Nanobody recognition of a sporulation domain protein from Thiocapsa

The site on this sporulation domain protein, from an unclassified Thiocapsa, poses a problem of mixed chemistry. Its strands and loops place nonpolar side chains among charged ones and exposed backbone groups, so a binder must cover the former while compensating any polar groups it strips of water. All structures and changes in binding described here are computed, not measured.

Target sequence: MPTSTTGKGFAVQVGSFKRAADAERLKAELALLGISSRVEVATVPGGDTYHRVRTGPYADKAAVEKVRALLKRNGKDAMTIPIK

Starting nanobody: QVQLVESGGGSVQAGGSLRLSCVASGDTVSKYNIGWFRQAPGKEREGVAALRKRDGRTYYADSVKGRFTVSLDNAKNTVYLQMNSLKPEDTALYYCAATQFRFFPWSDPSQYAYWGQGTQVTVSA

Co-folded model of the target and the binder:
Amino acid sequence: MPTSTTGKGFAVQVGSFKRAADAERLKAELALLGISSRVEVATVPGGDTYHRVRTGPYADKAAVEKVRALLKRNGKDAMTIPIK
Amino acid sequence: QVQLVESGGGSVQAGGSLRLSCVASGDTVSKYNIGWFRQAPGKEREGVAALRKRDGRTYYADSVKGRFTVSLDNAKNTVYLQMNSLKPEDTALYYCAATQFRFFPWSDPSQYAYWGQGTQVTVSA
Repeated sequence: MPTSTTGKGFAVQVGSFKRAADAERLKAELALLGISSRVEVATVPGGDTYHRVRTGPYADKAAVEKVRALLKRNGKDAMTIPIK
Repeated sequence: QVQLVESGGGSVQAGGSLRLSCVASGDTVSKYNIGWFRQAPGKEREGVAALRKRDGRTYYADSVKGRFTVSLDNAKNTVYLQMNSLKPEDTALYYCAATQFRFFPWSDPSQYAYWGQGTQVTVSA
């Protein structure tokens, strides 16, 4: 299983939802796969908010690719986000 | 990380045309699914048009089909929204948005990670 690290690197976003309950549901699903995640609330221009489910950070692209492969095998799409 | 800046909004009379621009910086725009969204006062943000990164296919809300066209200029790192036959109902703040997440549903704003600040379009009767 890919492991996350504390620090800079890459995050992987697995979902984004208007409702917090949907994000928490995905977080629970990821936990069953052994993937620790968090819900981050983002406010976009115009004031709308979205609940984004993210995992990581991961130190390098190899760690990211391992978690993306696990997600893909389980029907989850993912987006890689560089963290500075 | 990509940054997006919209321009080209303004006031026009019904039947007129405007072309909106979404200039990307910090990354290559063709690596992203691009969506155009709009929000009128008191209404929820709605998807207007989108450009899929994988193959360049375009998608439109039924309310704008045949009137709006999205296009990409790779050399200028810019996505355009050509708006023809404008109606008062098209009045809204228009946003360009980008994501590397799944494309469908293309009209779901929650799927888009990066957003411009918006450009106002006002259509008079």

Residues are numbered sequentially along each chain, without an antibody numbering scheme. All mutations lie in the binder's third complementarity-determining region (CDR3), and target residues are labelled as such. Each variant is made from, and compared with, the best design so far.

The first variant is T99K/R102Y. T99 only grazes target M79, while R102 makes a backbone hydrogen bond to target D77. Predicted binding is much weaker, and no reliable complex emerges. Removing a positive charge near the aspartate may contribute, but so may the long lysine.

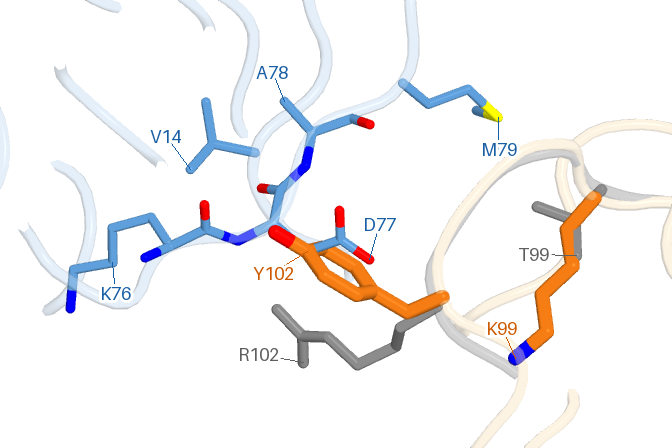
T99K/R102Y overlaid on the earlier pose near target D77 and M79, with old side chains gray, new ones orange and target residues blue. Here and below, any dashes link polar atoms that lie close in one sampled model; the text follows the consensus of the predictions, so the two can differ.

T99I/F101I changes the same threonine and a phenylalanine that lies against target Q13, V14, G15, D77, A78 and M79. Predicted affinity falls. I99 reaches target M79, but I101 touches only target D77, and binder Q100 loses its contact with the methionine. The gain at 99 apparently cannot offset the packing lost beside it.

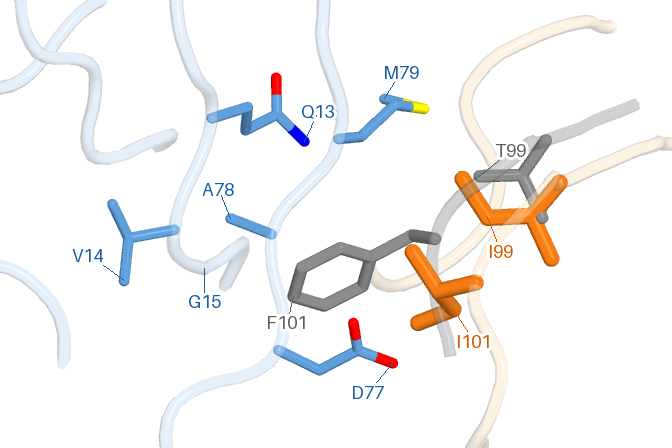
T99I/F101I with target Q13, V14, G15, D77, A78 and M79.

T99F/P109G pairs a ring at 99 with removal of the proline that rests on target Y50. The combination is predicted to weaken binding, and its placement is uncertain. Crowding by phenylalanine and loosening of the loop by glycine are both plausible.

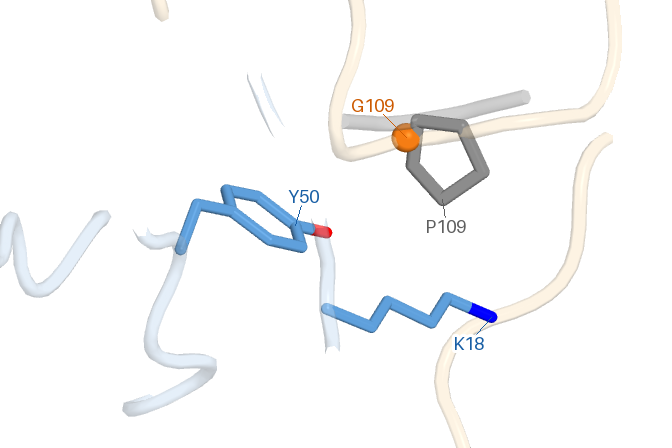
P109G with target K18 and Y50.

P109S/A113L replaces that proline and an alanine touching target M79. Predicted binding is improved, and both mutations are carried forward. S109 forms a hydrogen bond with target Y50, while L113 extends across target R52, M79 and I81. A hydroxyl suits the tyrosine and a larger aliphatic group suits the nonpolar patch, although their contributions are not separated.

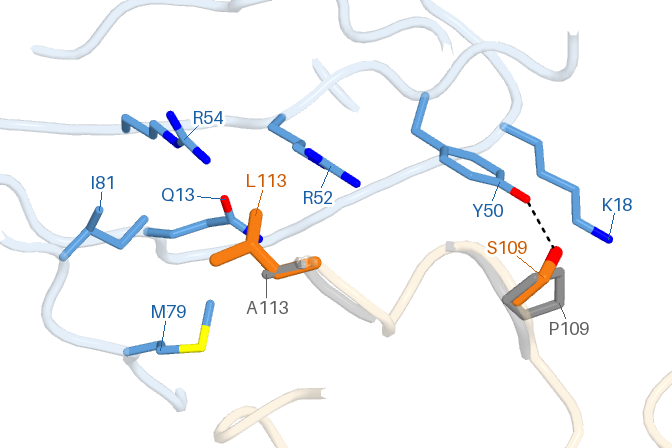
P109S/A113L with target Y50, R52, M79 and I81.

Y112V alters a residue whose backbone hydrogen bonds to target R52. Predicted affinity falls sharply, leaving no dependable pose. Since valine has the same backbone groups, the listed contact does not explain the result. The tyrosine may hold CDR3 in shape.

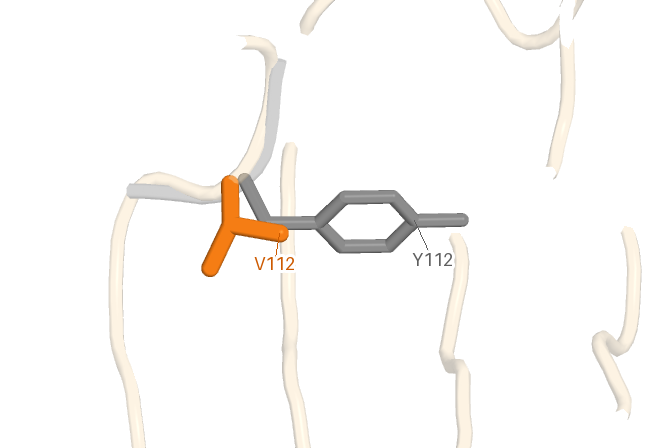
Y112V overlaid on the earlier pose, with no target residue close enough to draw.

S109R/L113V replaces the serine bonded to target Y50 and the leucine covering target R52, M79 and I81. The pair is predicted to be highly damaging, and the binder cannot be placed reliably. Arginine may be repelled by nearby target K18, and valine may fall short of the nonpolar patch.

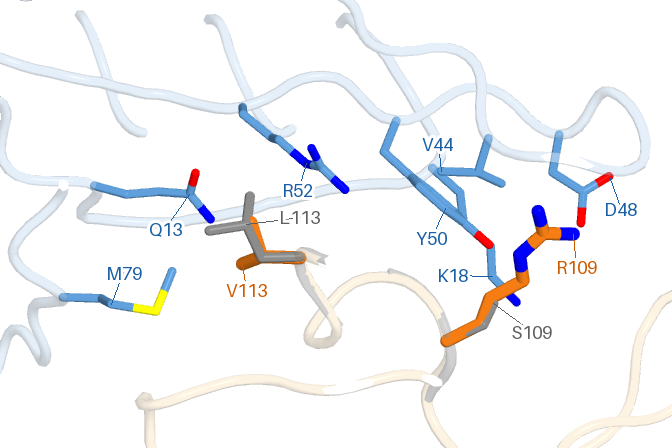
S109R/L113V overlaid on the earlier pose near target K18, Y50, R52 and M79.

In F101I/S110R, the outgoing phenylalanine covers target V14, G15, D77, A78 and M79. The serine packs against target F17 and Y50 and hydrogen bonds to target S16 through both backbone and side chain. Predicted binding is greatly reduced, with no credible pose. Arginine probably fits poorly in the serine's close polar contact, though isoleucine may share the cost.

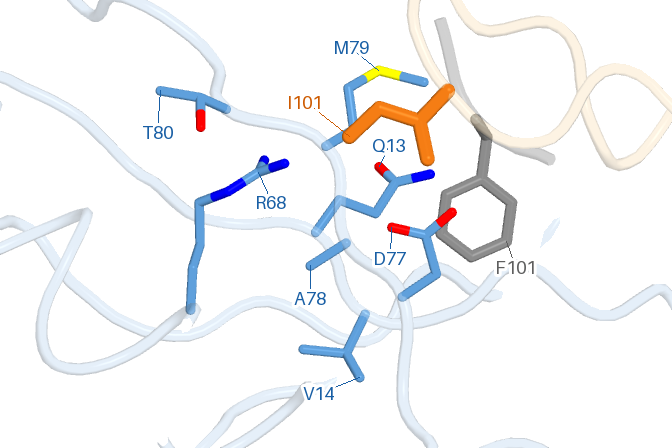
F101I with target V14, D77, A78 and M79.

F101W enlarges the ring on that same patch. Predicted binding is essentially unchanged, and the mutation is not kept. W101 retains target V14, G15 and M79 but loses D77 and A78. Binder Q100 also leaves target M79, and binder L113 leaves target R52. Extra bulk seems to redistribute packing without benefit.

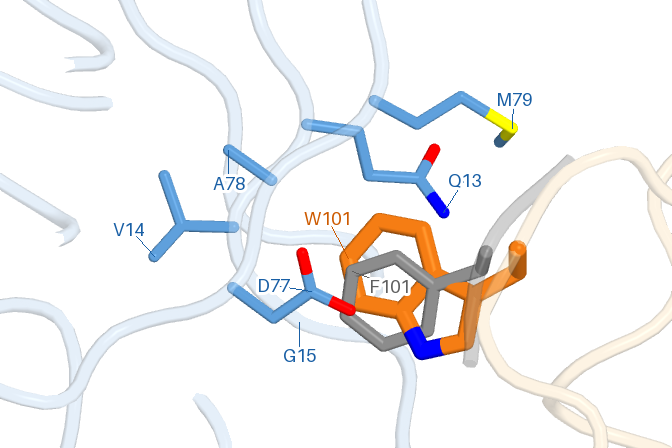
F101W with target V14, G15, D77, A78 and M79.

S109W/L113E exchanges the serine at target Y50 and the leucine at target R52, M79 and I81. Predicted binding is weaker. E113 forms salt bridges with target R52 and R54, and W109 contacts target K18, V44, D48, T49 and Y50. However, the binder loses the R45 salt bridge to target D48, the S110 bond to the backbone of target S16, and the Y112 bond to target R52. The new contacts appear to displace more valuable ones.

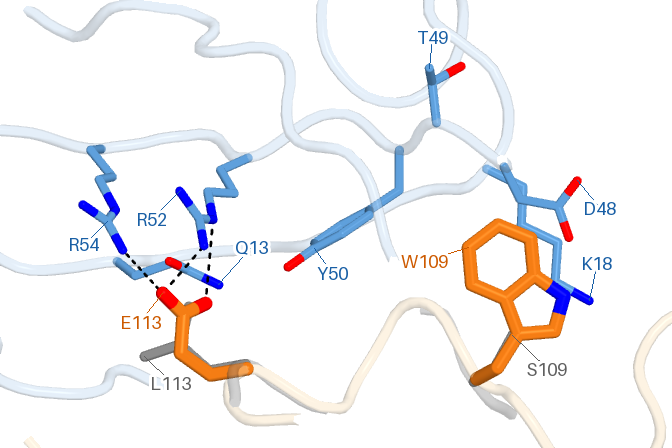
S109W/L113E with target K18, D48, Y50, R52 and R54.

F101Y/Y112N adds a hydroxyl to the ring beside target A78 and M79 and replaces the tyrosine whose backbone binds target R52. Predicted binding is reduced. Y101 gains hydrogen bonds to target Q13, but N112 scarcely reaches target R52, and binder L113 loses it. Given the Y112V result, asparagine is the likelier cause.

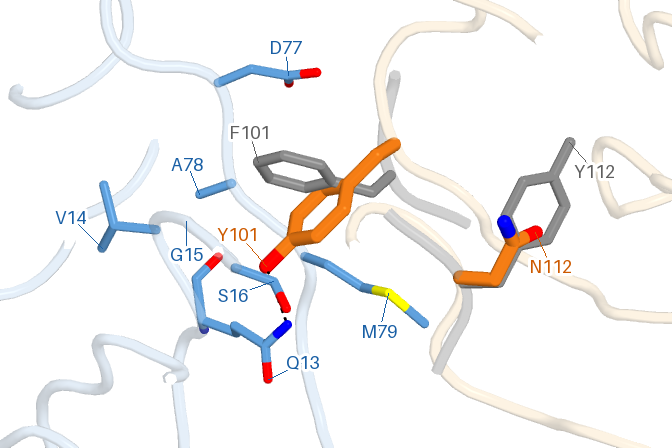
F101Y/Y112N with target Q13, A78 and M79.

Q100F/Y112E changes the glutamine lying on target M79 and, again, the tyrosine at target R52. Predicted affinity drops steeply, and the pose is unresolved. A negative charge near the arginine offers no evident rescue, consistent with a structural role for Y112, although Q100F is not tested alone.

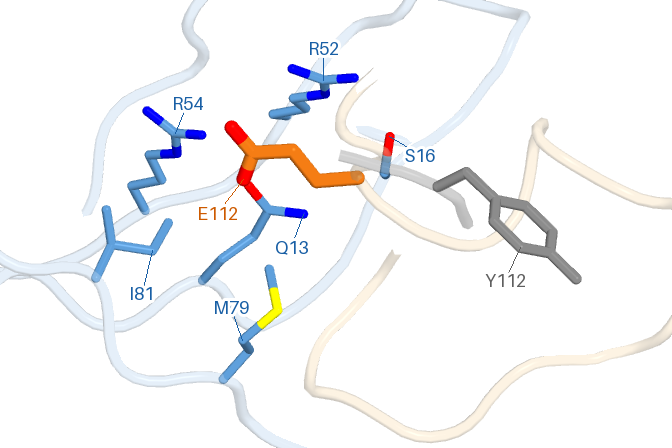
Y112E overlaid on the earlier pose near target R52, R54 and M79.

F101L puts an aliphatic side chain in place of the ring spanning target V14, G15, D77, A78 and M79. It is predicted to strengthen binding and enters the best design so far. L101 keeps only target D77, A78 and M79, and binder L113 loses target R52. The contacts do not explain the gain, though leucine may fit this stretch with less strain.

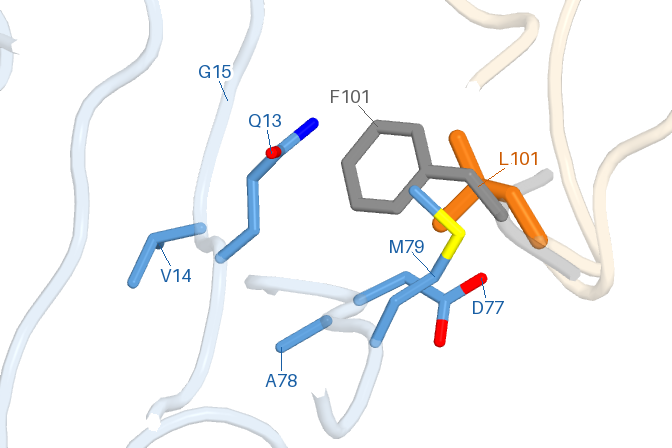
F101L with target V14, G15, D77, A78 and M79.

L113Y replaces a leucine that now rests on target M79 and I81. Predicted affinity falls. Y113 keeps the methionine but trades target I81 for Q13, suggesting that a long, flat ring matches the nonpolar patch less well.

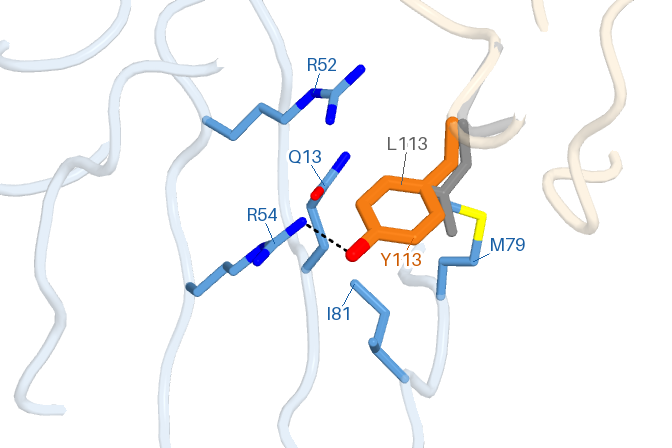
L113Y with target Q13, M79 and I81.

L101K/S109Y changes the leucine on target D77, A78 and M79 and the serine bonded to target Y50. Predicted binding is far weaker, with no trustworthy pose. Despite the nearby aspartate, lysine may bury its charge against nonpolar surface, while tyrosine may crowd position 109.

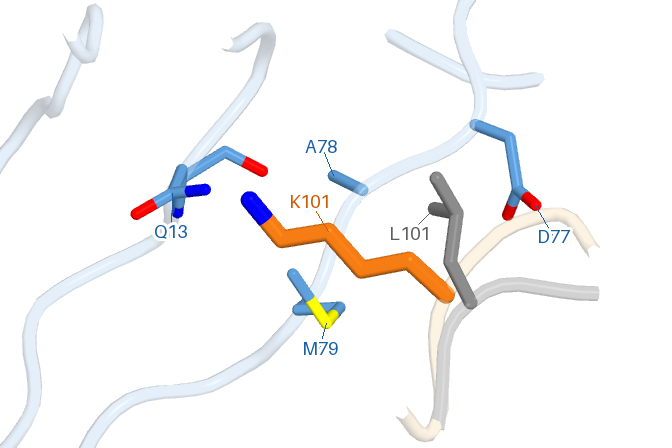
L101K overlaid on the earlier pose near target D77, A78 and M79.

S109Y/S110D replaces the adjacent serines that hydrogen bond to target Y50 and S16, respectively. The pair is predicted to be severely damaging, and no consistent complex forms. Beyond any crowding by tyrosine, a charged aspartate cannot donate the bond that S110 offers to the target backbone.

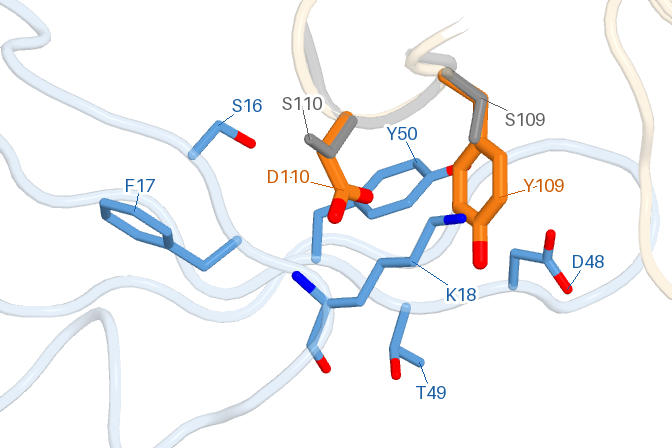
S109Y/S110D overlaid on the earlier pose near target S16, F17 and Y50.

L101Y/F103H changes the leucine on target D77, A78 and M79, along with a phenylalanine that packs against target D77 and binds it through the backbone. The pair is predicted to be tolerated, with no clear gain, and is not retained. Y101 adds hydrogen bonds to target Q13 and G15, while H103 keeps the backbone bond but loses the packing. These effects may cancel.

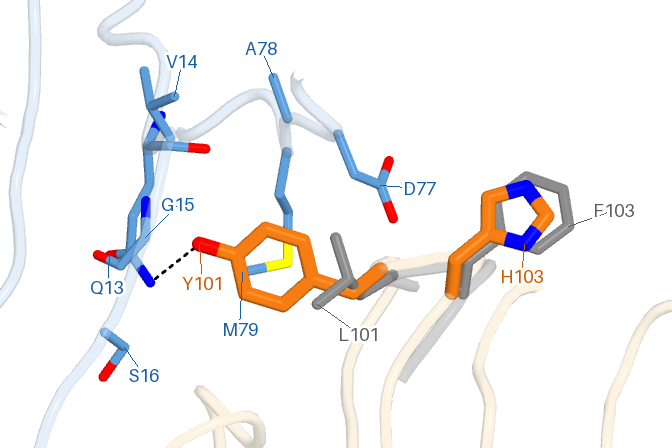
L101Y/F103H with target Q13, G15, D77, A78 and M79.

L101M/F103Y changes the same residues along target D77, A78 and M79. Predicted binding is stronger, and both mutations are adopted. Each new residue preserves its predecessor's contacts, and binder L113 regains target R52. Flexible methionine may let the loop settle more closely, but tyrosine could equally be responsible.

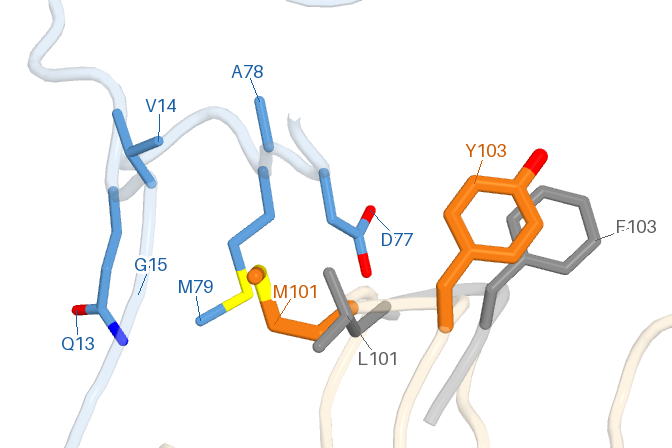
L101M/F103Y with target D77, A78 and M79.

Y103G removes the ring lying against target D77. Predicted binding is reduced. Glycine makes no persistent target contact, losing even the backbone hydrogen bond, so the ring probably helps position the main chain as well as providing packing.

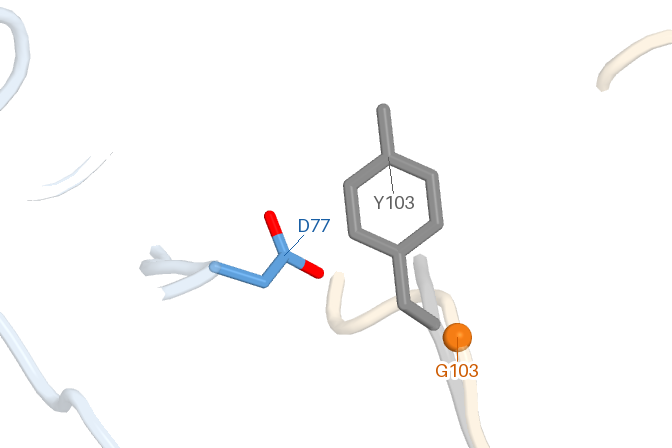
Y103G with target D77.

D108E/S110K lengthens an aspartate that brushes target K18 and replaces the serine at target S16, F17 and Y50. Predicted affinity falls substantially. E108 finds no stable partner, and K110 keeps its backbone bond to target S16 but lacks the hydroxyl's bond. Binder E44 gains a salt bridge to target K18, yet Q111 loses target S16, M101 loses target A78, and R102 loses its salt bridge to target D77. These scattered losses suggest that the loop shifts.

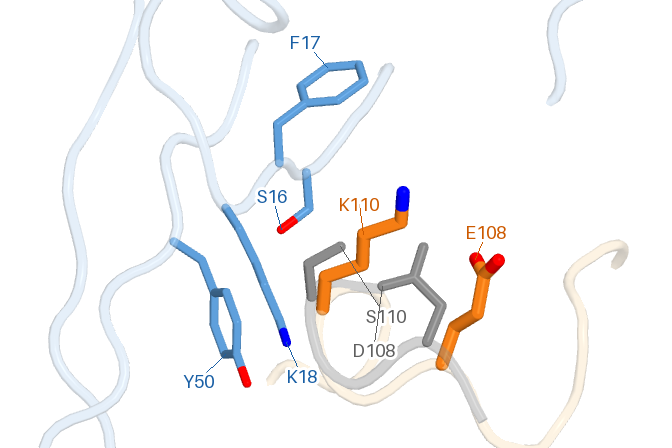
D108E/S110K with target S16, F17, K18 and Y50.

The best design overall is F101M/F103Y/P109S/A113L relative to the start. Its predicted binding is much stronger, and its interface is modelled with confidence.

Final sequence: QVQLVESGGGSVQAGGSLRLSCVASGDTVSKYNIGWFRQAPGKEREGVAALRKRDGRTYYADSVKGRFTVSLDNAKNTVYLQMNSLKPEDTALYYCAATQMRYFPWSDSSQYLYWGQGTQVTVSA

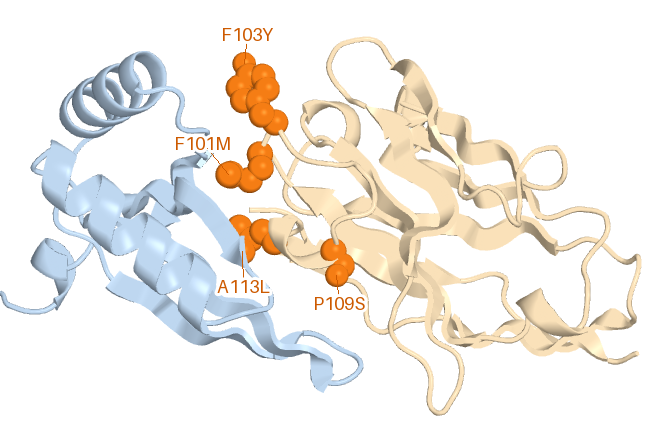
The final complex, with the target pale blue, the binder pale orange and side chains that differ from the start as orange spheres.

For this target, the predictions favor methionine or leucine at binder position 101, against target D77, A78 and M79, and leucine at 113, over target M79 and I81. Target D77 is met by binder R102 and a phenylalanine or tyrosine ring at 103. Small hydroxyl side chains suit 109 and 110, where they bond to target Y50 and S16, and Y112 appears necessary even though its bond to target R52 uses the backbone. The unmutated framework supports this arrangement, with binder R45 pairing with target D48, Y95 resting on target P45, and W115 on target V44 and P45.

The predictions disfavor replacing Y112, glycine at 103 and tyrosine at 113. Bulk at 99 or 109 and charge at 101 or 110 also look unfavorable, though these appear only in paired mutations. Added salt bridges or packing are not expected to help when they disturb the hydrogen bonds to target S16 and R52.